The target was the SET domain of the histone-lysine N-methyltransferase set1 from Dictyostelium discoideum.

Target sequence: KRIKFERSDIHDWGLFAMETISAKDMVIEYIGEVIRQKVADEREKRYVKKGIGSSYLFRVDDDTIIDATFKGNLARFINHCCDPNCIAKVLTIGNQKKIIIYAKRDINIGEEITYDYK

Starting nanobody, numbered sequentially along the chain: QVQLQESGGGLVQPGGSLRLSCAASGRSISIYEMSWFRQAPGKEREFVATASPGGGSTFYADSVQGRFTVSRDNAKNTVYLQMNSLKPEDTAVYYCAILLRYGGRNRAGYWGQGTQVTVSS

All structures and binding effects reported here were computed, and none was measured.

## Trial 1: N106H

Binder Asn106, in CDR3, hydrogen-bonded to target Trp13, Phe77 and Asn79. N106H was predicted to strengthen the interaction and became the best design so far. Histidine kept those bonds, lay against target Tyr56, and added hydrogen bonds to Tyr56 and the Arg76 backbone. Its polar ring probably filled the site more completely.

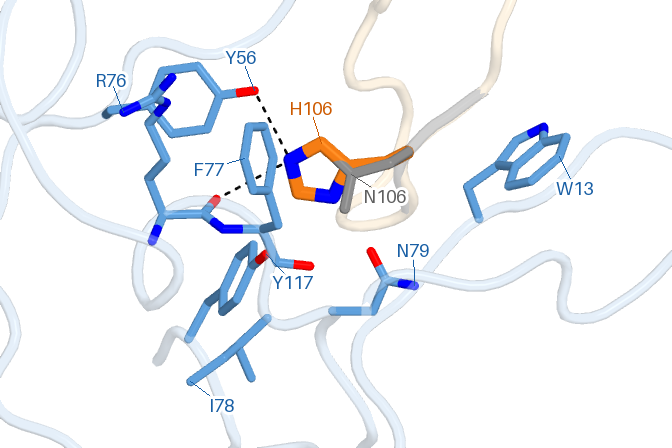
N106H near target Trp13, Tyr56, Phe77 and Asn79, with the old side chain gray, the new one orange and target residues blue. Here and below, any dashes link polar atoms that lie close in one sampled model; only those that persist from model to model count as bonds in the text.

## Trial 2: E33I+H106N

Binder Glu33, in CDR1, formed a salt bridge with target Arg76, while His106 contacted Tyr56 and the Arg76 backbone. The E33I+H106N variant lost predicted affinity. Ile33 touched target Tyr56 and Arg76 but could not pair charges, and Asn106 lacked the ring's packing against Tyr56. Both losses may have contributed.

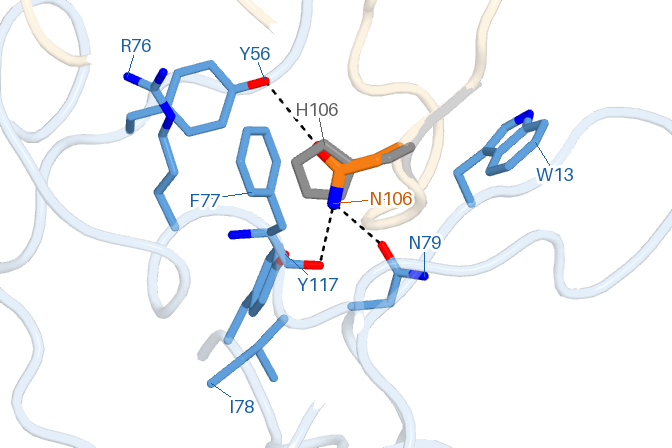
H106N near target Tyr56, Arg76, Phe77 and Asn79.

## Trial 3: R101P+H106R

In CDR3, Arg101 lay against target Ser54, Tyr56 and Tyr117, and His106 sat between target Tyr56 and Phe77. R101P+H106R left the modelled hold on the target much looser. No reliable pose emerged. Proline may have distorted the loop, or arginine may have been too long for position 106.

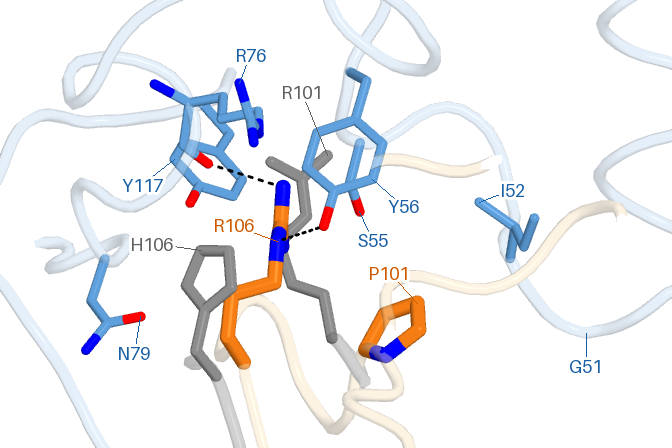
R101P+H106R near target Ser55, Tyr56, Arg76 and Tyr117.

## Trial 4: I31Q+G104M

Ile31, in CDR1, touched target Lys50 and Ile52, and Gly104, in CDR3, shared a backbone hydrogen bond with target His80. For I31Q+G104M, predicted binding was lower. Gln31 lost the Ile52 contact, while Met104 kept the bond and added contacts with target His80 and Tyr117. The loop may have needed glycine's flexibility more than extra packing.

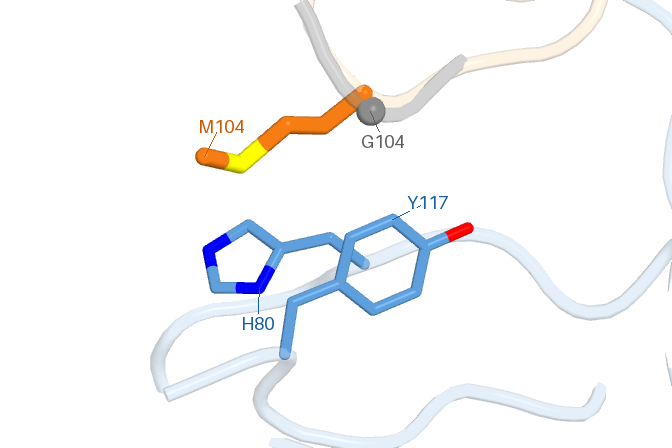
G104M near target His80 and Tyr117.

## Trial 5: T50G+F59R

In CDR2, Thr50 rested against target Phe77 and Phe59 against target Leu74. Relative to the best design so far, T50G+F59R sharply reduced computed binding. The variant had no dependable pose. Removing one side chain and placing a charge beside Leu74 plausibly disrupted this hydrophobic patch.

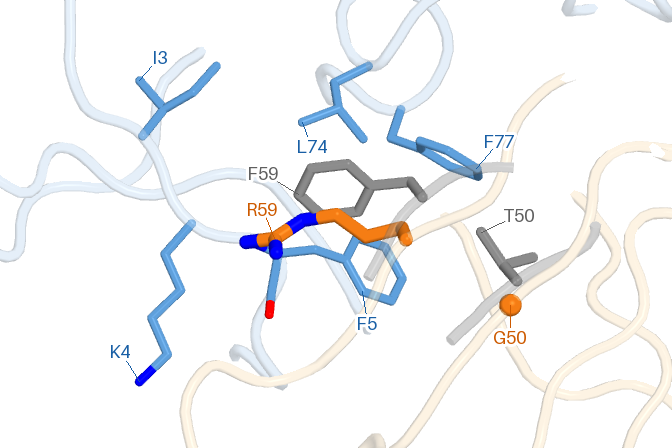
T50G+F59R near target Phe5, Leu74 and Phe77.

## Trial 6: I31Q+G56Y

Binder Ile31 contacted target Lys50 and Ile52, whereas binder Gly56, in CDR2, only grazed target Phe70 and Lys71. With I31Q+G56Y, the nanobody was predicted to bind about as tightly as the best design so far, which was retained. Gln31 kept both contacts, and the new tyrosine leaned against Phe70 and Lys71. Both positions appeared tolerant, which hinted that G104M was the costlier mutation in trial 4.

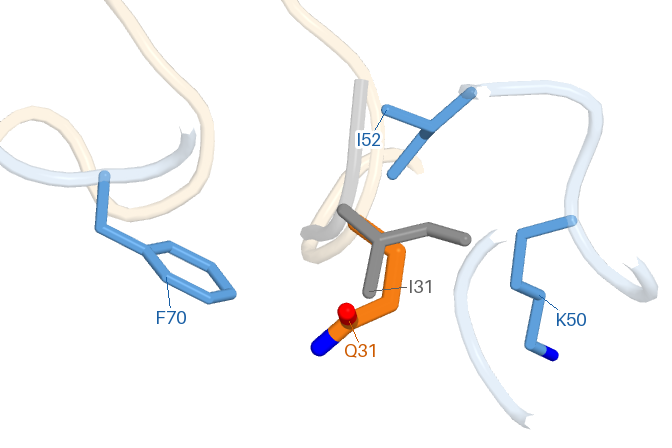
I31Q near target Lys50, Ile52 and Phe70.

## Trial 7: F59V+L99F

Binder Phe59 touched target Leu74, and Leu99, in CDR3, touched target Phe5 and Phe77. F59V+L99F was predicted to weaken the interaction greatly. Val59 still reached Leu74, while Phe99 exchanged Phe77 for target Trp13. These modest shifts did not explain so large a drop, although side-chain shape may have mattered at either position.

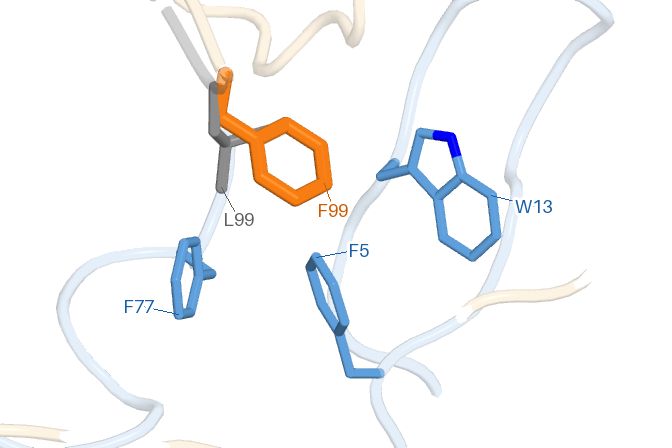
L99F near target Phe5, Trp13 and Phe77.

## Trial 8: G104H+A108Y

In CDR3, Gly104 bonded to the target His80 backbone, and Ala108 brushed target His11 and Trp13. The G104H+A108Y variant lost affinity in the model. His104 met target His80 and Tyr117, and Tyr108 met target Phe5 and Trp13, but binder Leu99 lost its contact with Phe5. As in trial 4, a side chain at 104 may have strained the loop.

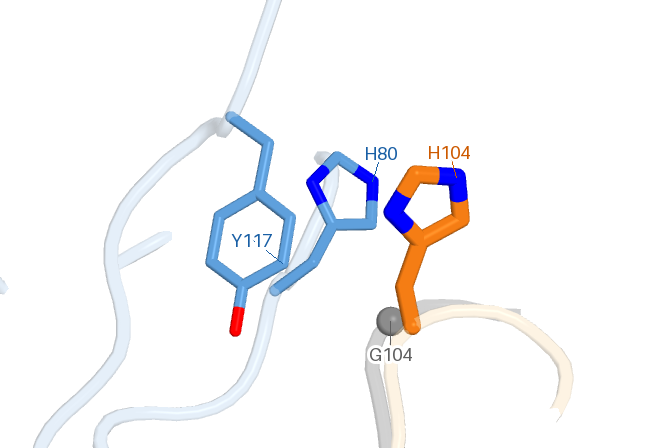
G104H near target His80 and Tyr117.

## Trial 9: S52Y+R107H

Ser52, in CDR2, hydrogen-bonded to the target Phe70 backbone, and Arg107, in CDR3, formed a salt bridge with target Asp12. S52Y+R107H left the predicted grip far looser. No credible pose was obtained. Tyrosine may have crowded the space beside Phe70, and the mostly neutral histidine would be a poor partner for Asp12.

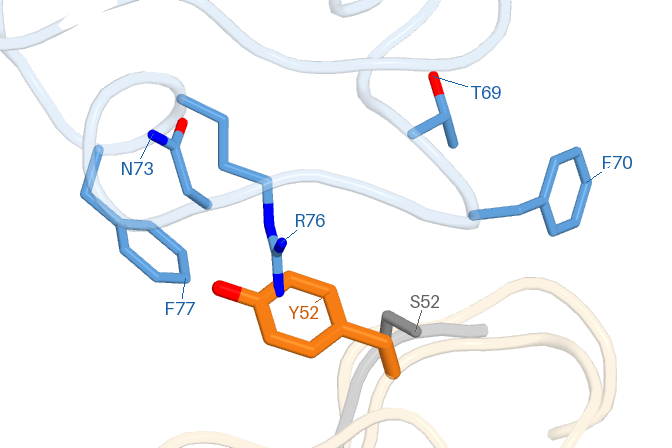
S52Y near target Thr69, Phe70, Arg76 and Phe77, with the variant laid onto the earlier design's pose.

## Trial 10: S57D

Binder Ser57, in CDR2, hydrogen-bonded to the target Gly72 backbone. For S57D, computed binding was lower. Aspartate kept that bond, touched target Lys71 and gained a salt bridge with target Arg76, so the contacts did not account for the decline. The cost of stripping water from a charged group may have outweighed the gains.

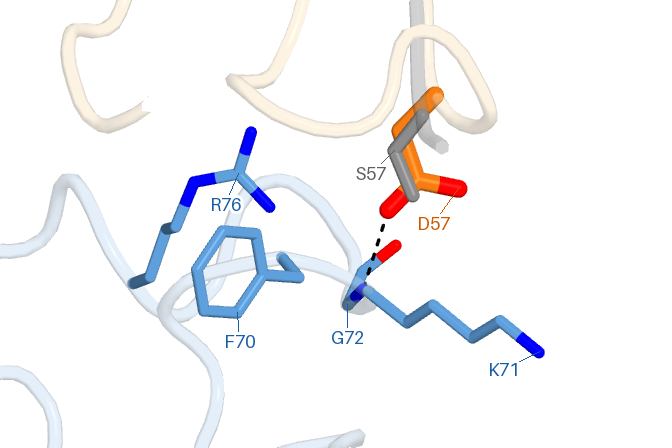
S57D near target Phe70, Lys71, Gly72 and Arg76.

## Trial 11: S57G

S57G altered the same serine, the partner of target Gly72. It reduced predicted binding relative to the best design so far. The Gly72 bond disappeared, as did the bond from binder Ser52 to target Phe70 and the contact between binder Pro53 and target Thr69. Together with trial 10, this suggested that a small, neutral polar side chain helped seat CDR2.

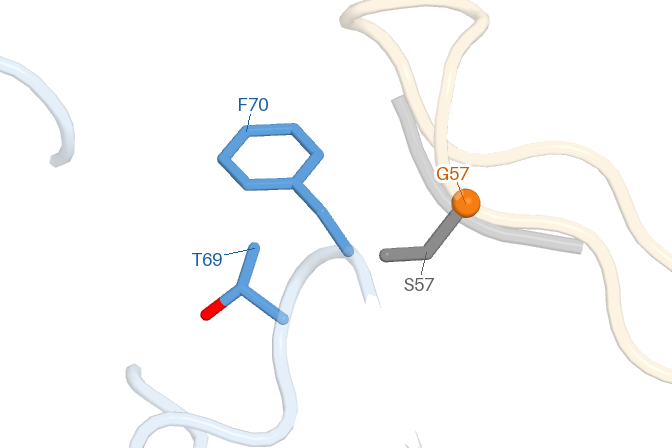
S57G near target Thr69 and Phe70, with the old binder laid onto the new pose.

## Trial 12: R101L+A108Y

Binder Arg101 contacted target Ser54, Ser55, Tyr56 and Tyr117, while Ala108 lay at the edge of target His11 and Trp13. The R101L+A108Y binder was modelled as roughly equal in affinity to the best design so far and was not carried forward. Leu101 touched only target Tyr56, and Tyr108 reached target Phe5 and Trp13, apparently displacing binder Leu99 from Phe5. A charge at 101 seemed dispensable, though the two mutations could have offset each other.

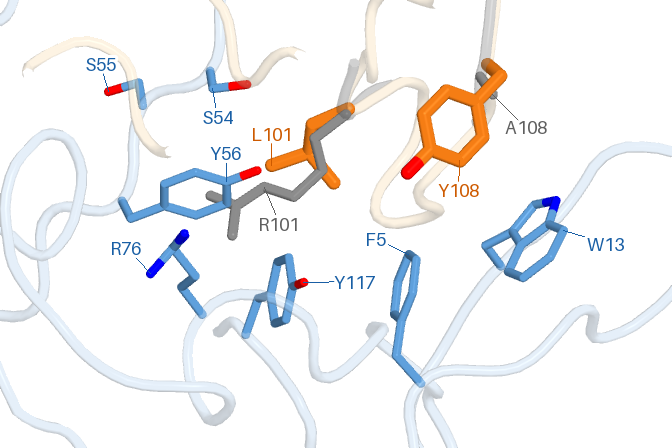
R101L+A108Y near target Phe5, Trp13, Ser54, Tyr56 and Tyr117.

## Trial 13: S52F+R107S

Binder Ser52 bonded to the target Phe70 backbone, and Arg107 paired with target Asp12. S52F+R107S was expected to weaken the interaction severely. Phe52 touched target Phe70, Lys71, Gly72, Arg76 and Phe77 but made no hydrogen bond, and Ser107 lost the salt bridge. As in trial 9, bulk at 52 could not be separated from the loss of charge at 107.

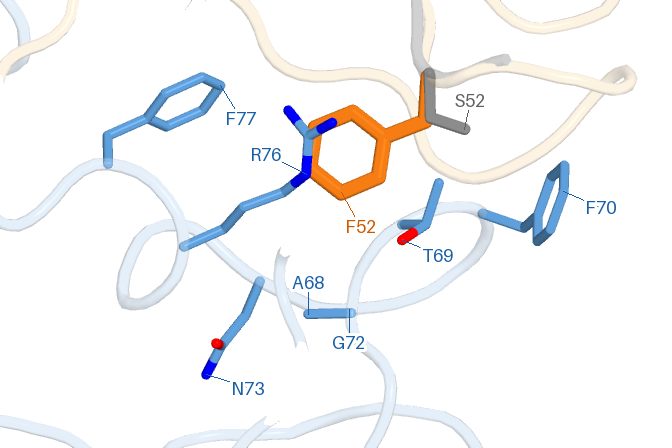
S52F near target Phe70, Gly72, Arg76 and Phe77.

## Trial 14: H106G

Binder His106 engaged target Trp13, Tyr56, Arg76, Phe77 and Asn79. The H106G variant lost predicted affinity. Only a backbone hydrogen bond to Asn79 remained, and binder framework residues Phe37 and Phe47 lost contact with Trp13. The histidine probably both filled its site and positioned the surrounding interface.

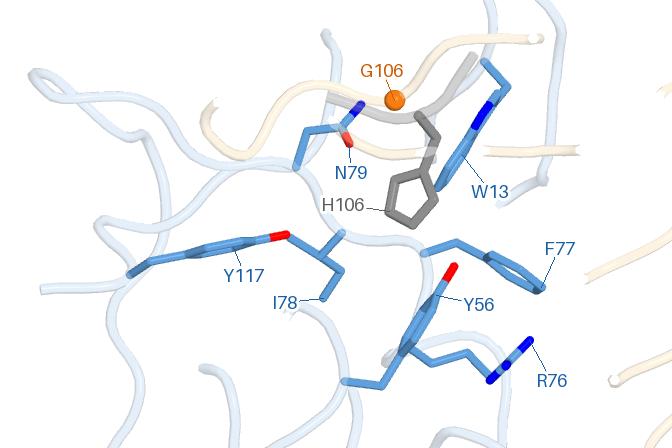
H106G near target Trp13, Tyr56, Phe77 and Asn79.

## Trial 15: S52V+R101L

Binder Ser52 bonded to target Phe70, and Arg101 lay along target Ser54, Tyr56 and Tyr117. S52V+R101L left the modelled hold tighter and became the best design so far. Val52 still touched Phe70, whose backbone now bonded to binder Ser57. Leu101 contacted all three of those arginine partners, perhaps covering the tyrosines without the cost of burying a charge. Neither mutation was tested alone.

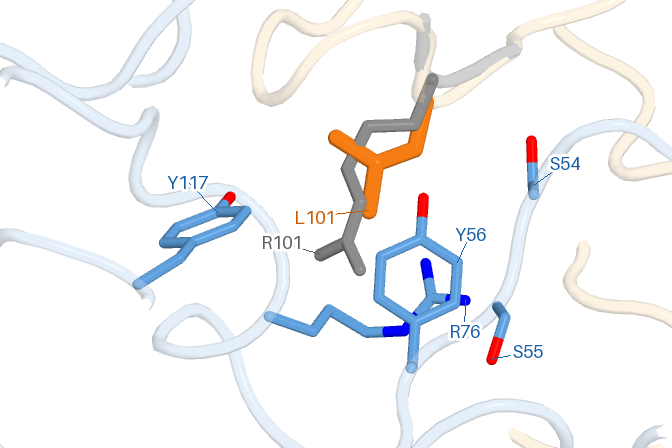
R101L near target Ser54, Tyr56 and Tyr117.

## Trial 16: V52S+H106N

Binder Val52 rested against target Phe70, and His106 against target Phe5, Tyr56 and Phe77. For V52S+H106N, predicted binding was lower. Ser52 regained its bond to Phe70, but Asn106 lost the packing against Phe5 and Tyr56 and the bond to the target Arg76 backbone. Given trial 1, loss of the histidine was the likelier cause.

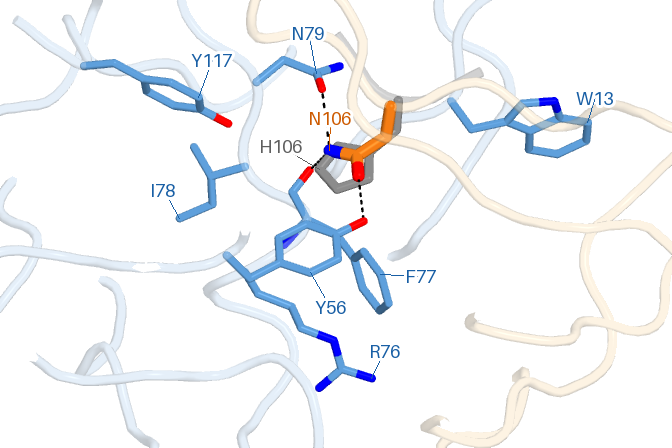
H106N near target Tyr56, Arg76, Phe77 and Asn79.

## Trial 17: E33D+V52S

Binder Glu33 paired with target Arg76, and Val52 touched target Phe70. E33D+V52S improved computed binding and became the best design so far. Asp33 kept the salt bridge, Ser52 bonded to the Phe70 backbone, and binder Pro53 regained contact with target Thr69. The shorter acid may have held Arg76 with less loss of flexibility, but its effect was not isolated.

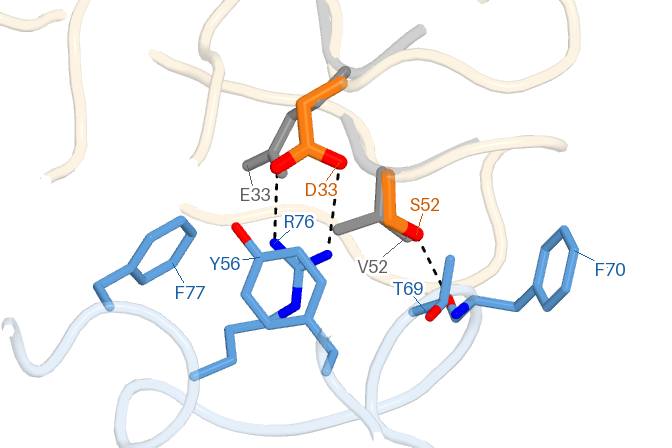
E33D+V52S near target Thr69, Phe70, Arg76 and Phe77.

## Trial 18: Y102M+H106E

In CDR3, Tyr102 had no consistent target contact, while His106 bonded to target Trp13, Tyr56, Arg76, Phe77 and Asn79. The Y102M+H106E binder was predicted to be far weaker than the best design so far. Met102 only skimmed target Ser54. Glu106 lost the bonds to the Arg76 and Phe77 backbones and the side-chain bond to Asn79. A carboxylate probably suited this site poorly because it cannot donate hydrogen bonds to backbone carbonyls.

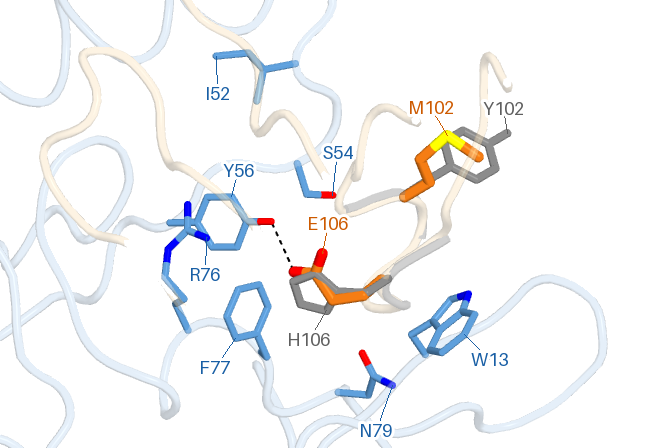
Y102M+H106E near target Ser54, Tyr56, Arg76, Phe77 and Asn79.

## Final design and target preferences

The best design overall came from trial 17 and carried E33D+R101L+N106H. It had a confidently modelled interface and was predicted to bind far better than the starting nanobody.

Final sequence: QVQLQESGGGLVQPGGSLRLSCAASGRSISIYDMSWFRQAPGKEREFVATASPGGGSTFYADSVQGRFTVSRDNAKNTVYLQMNSLKPEDTAVYYCAILLLYGGRHRAGYWGQGTQVTVSS

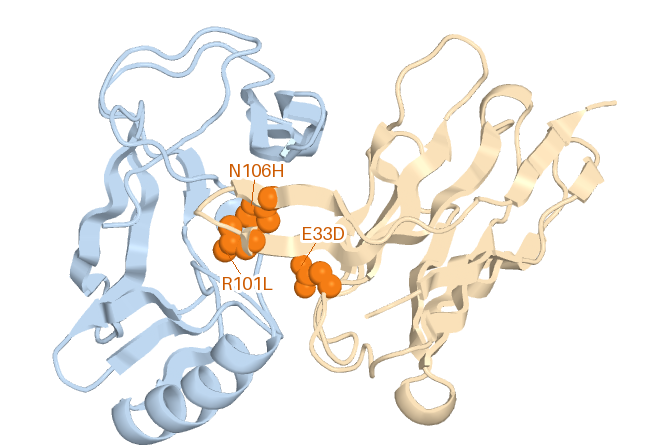
The final complex, with the target pale blue, the binder pale orange and side chains that differ from the start as orange spheres.

The predictions most clearly favored histidine at binder position 106, where one ring could sit between target Tyr56 and Phe77 and form several hydrogen bonds. They also favored, in combined mutations, an acid at 33 facing target Arg76, leucine at 101 against target Tyr56 and Tyr117, and a small residue at 52 beside target Phe70. Serine was preferred at 57, next to target Gly72.

The best design also retained binder Phe37, Phe47, Phe59 and Leu99 against the hydrophobic surface of target Phe5, Trp13, Leu74 and Phe77, and binder Arg105 paired with target Asp12 and Glu112. The predictions argued against replacing His106 or Ser57. Less certainly, because these were tested only in pairs, they disfavored aromatics at 52, proline at 101, bulky residues at 104 and replacement of Thr50, Phe59, Leu99 or Arg107. Extra contacts alone did not reliably improve predicted binding.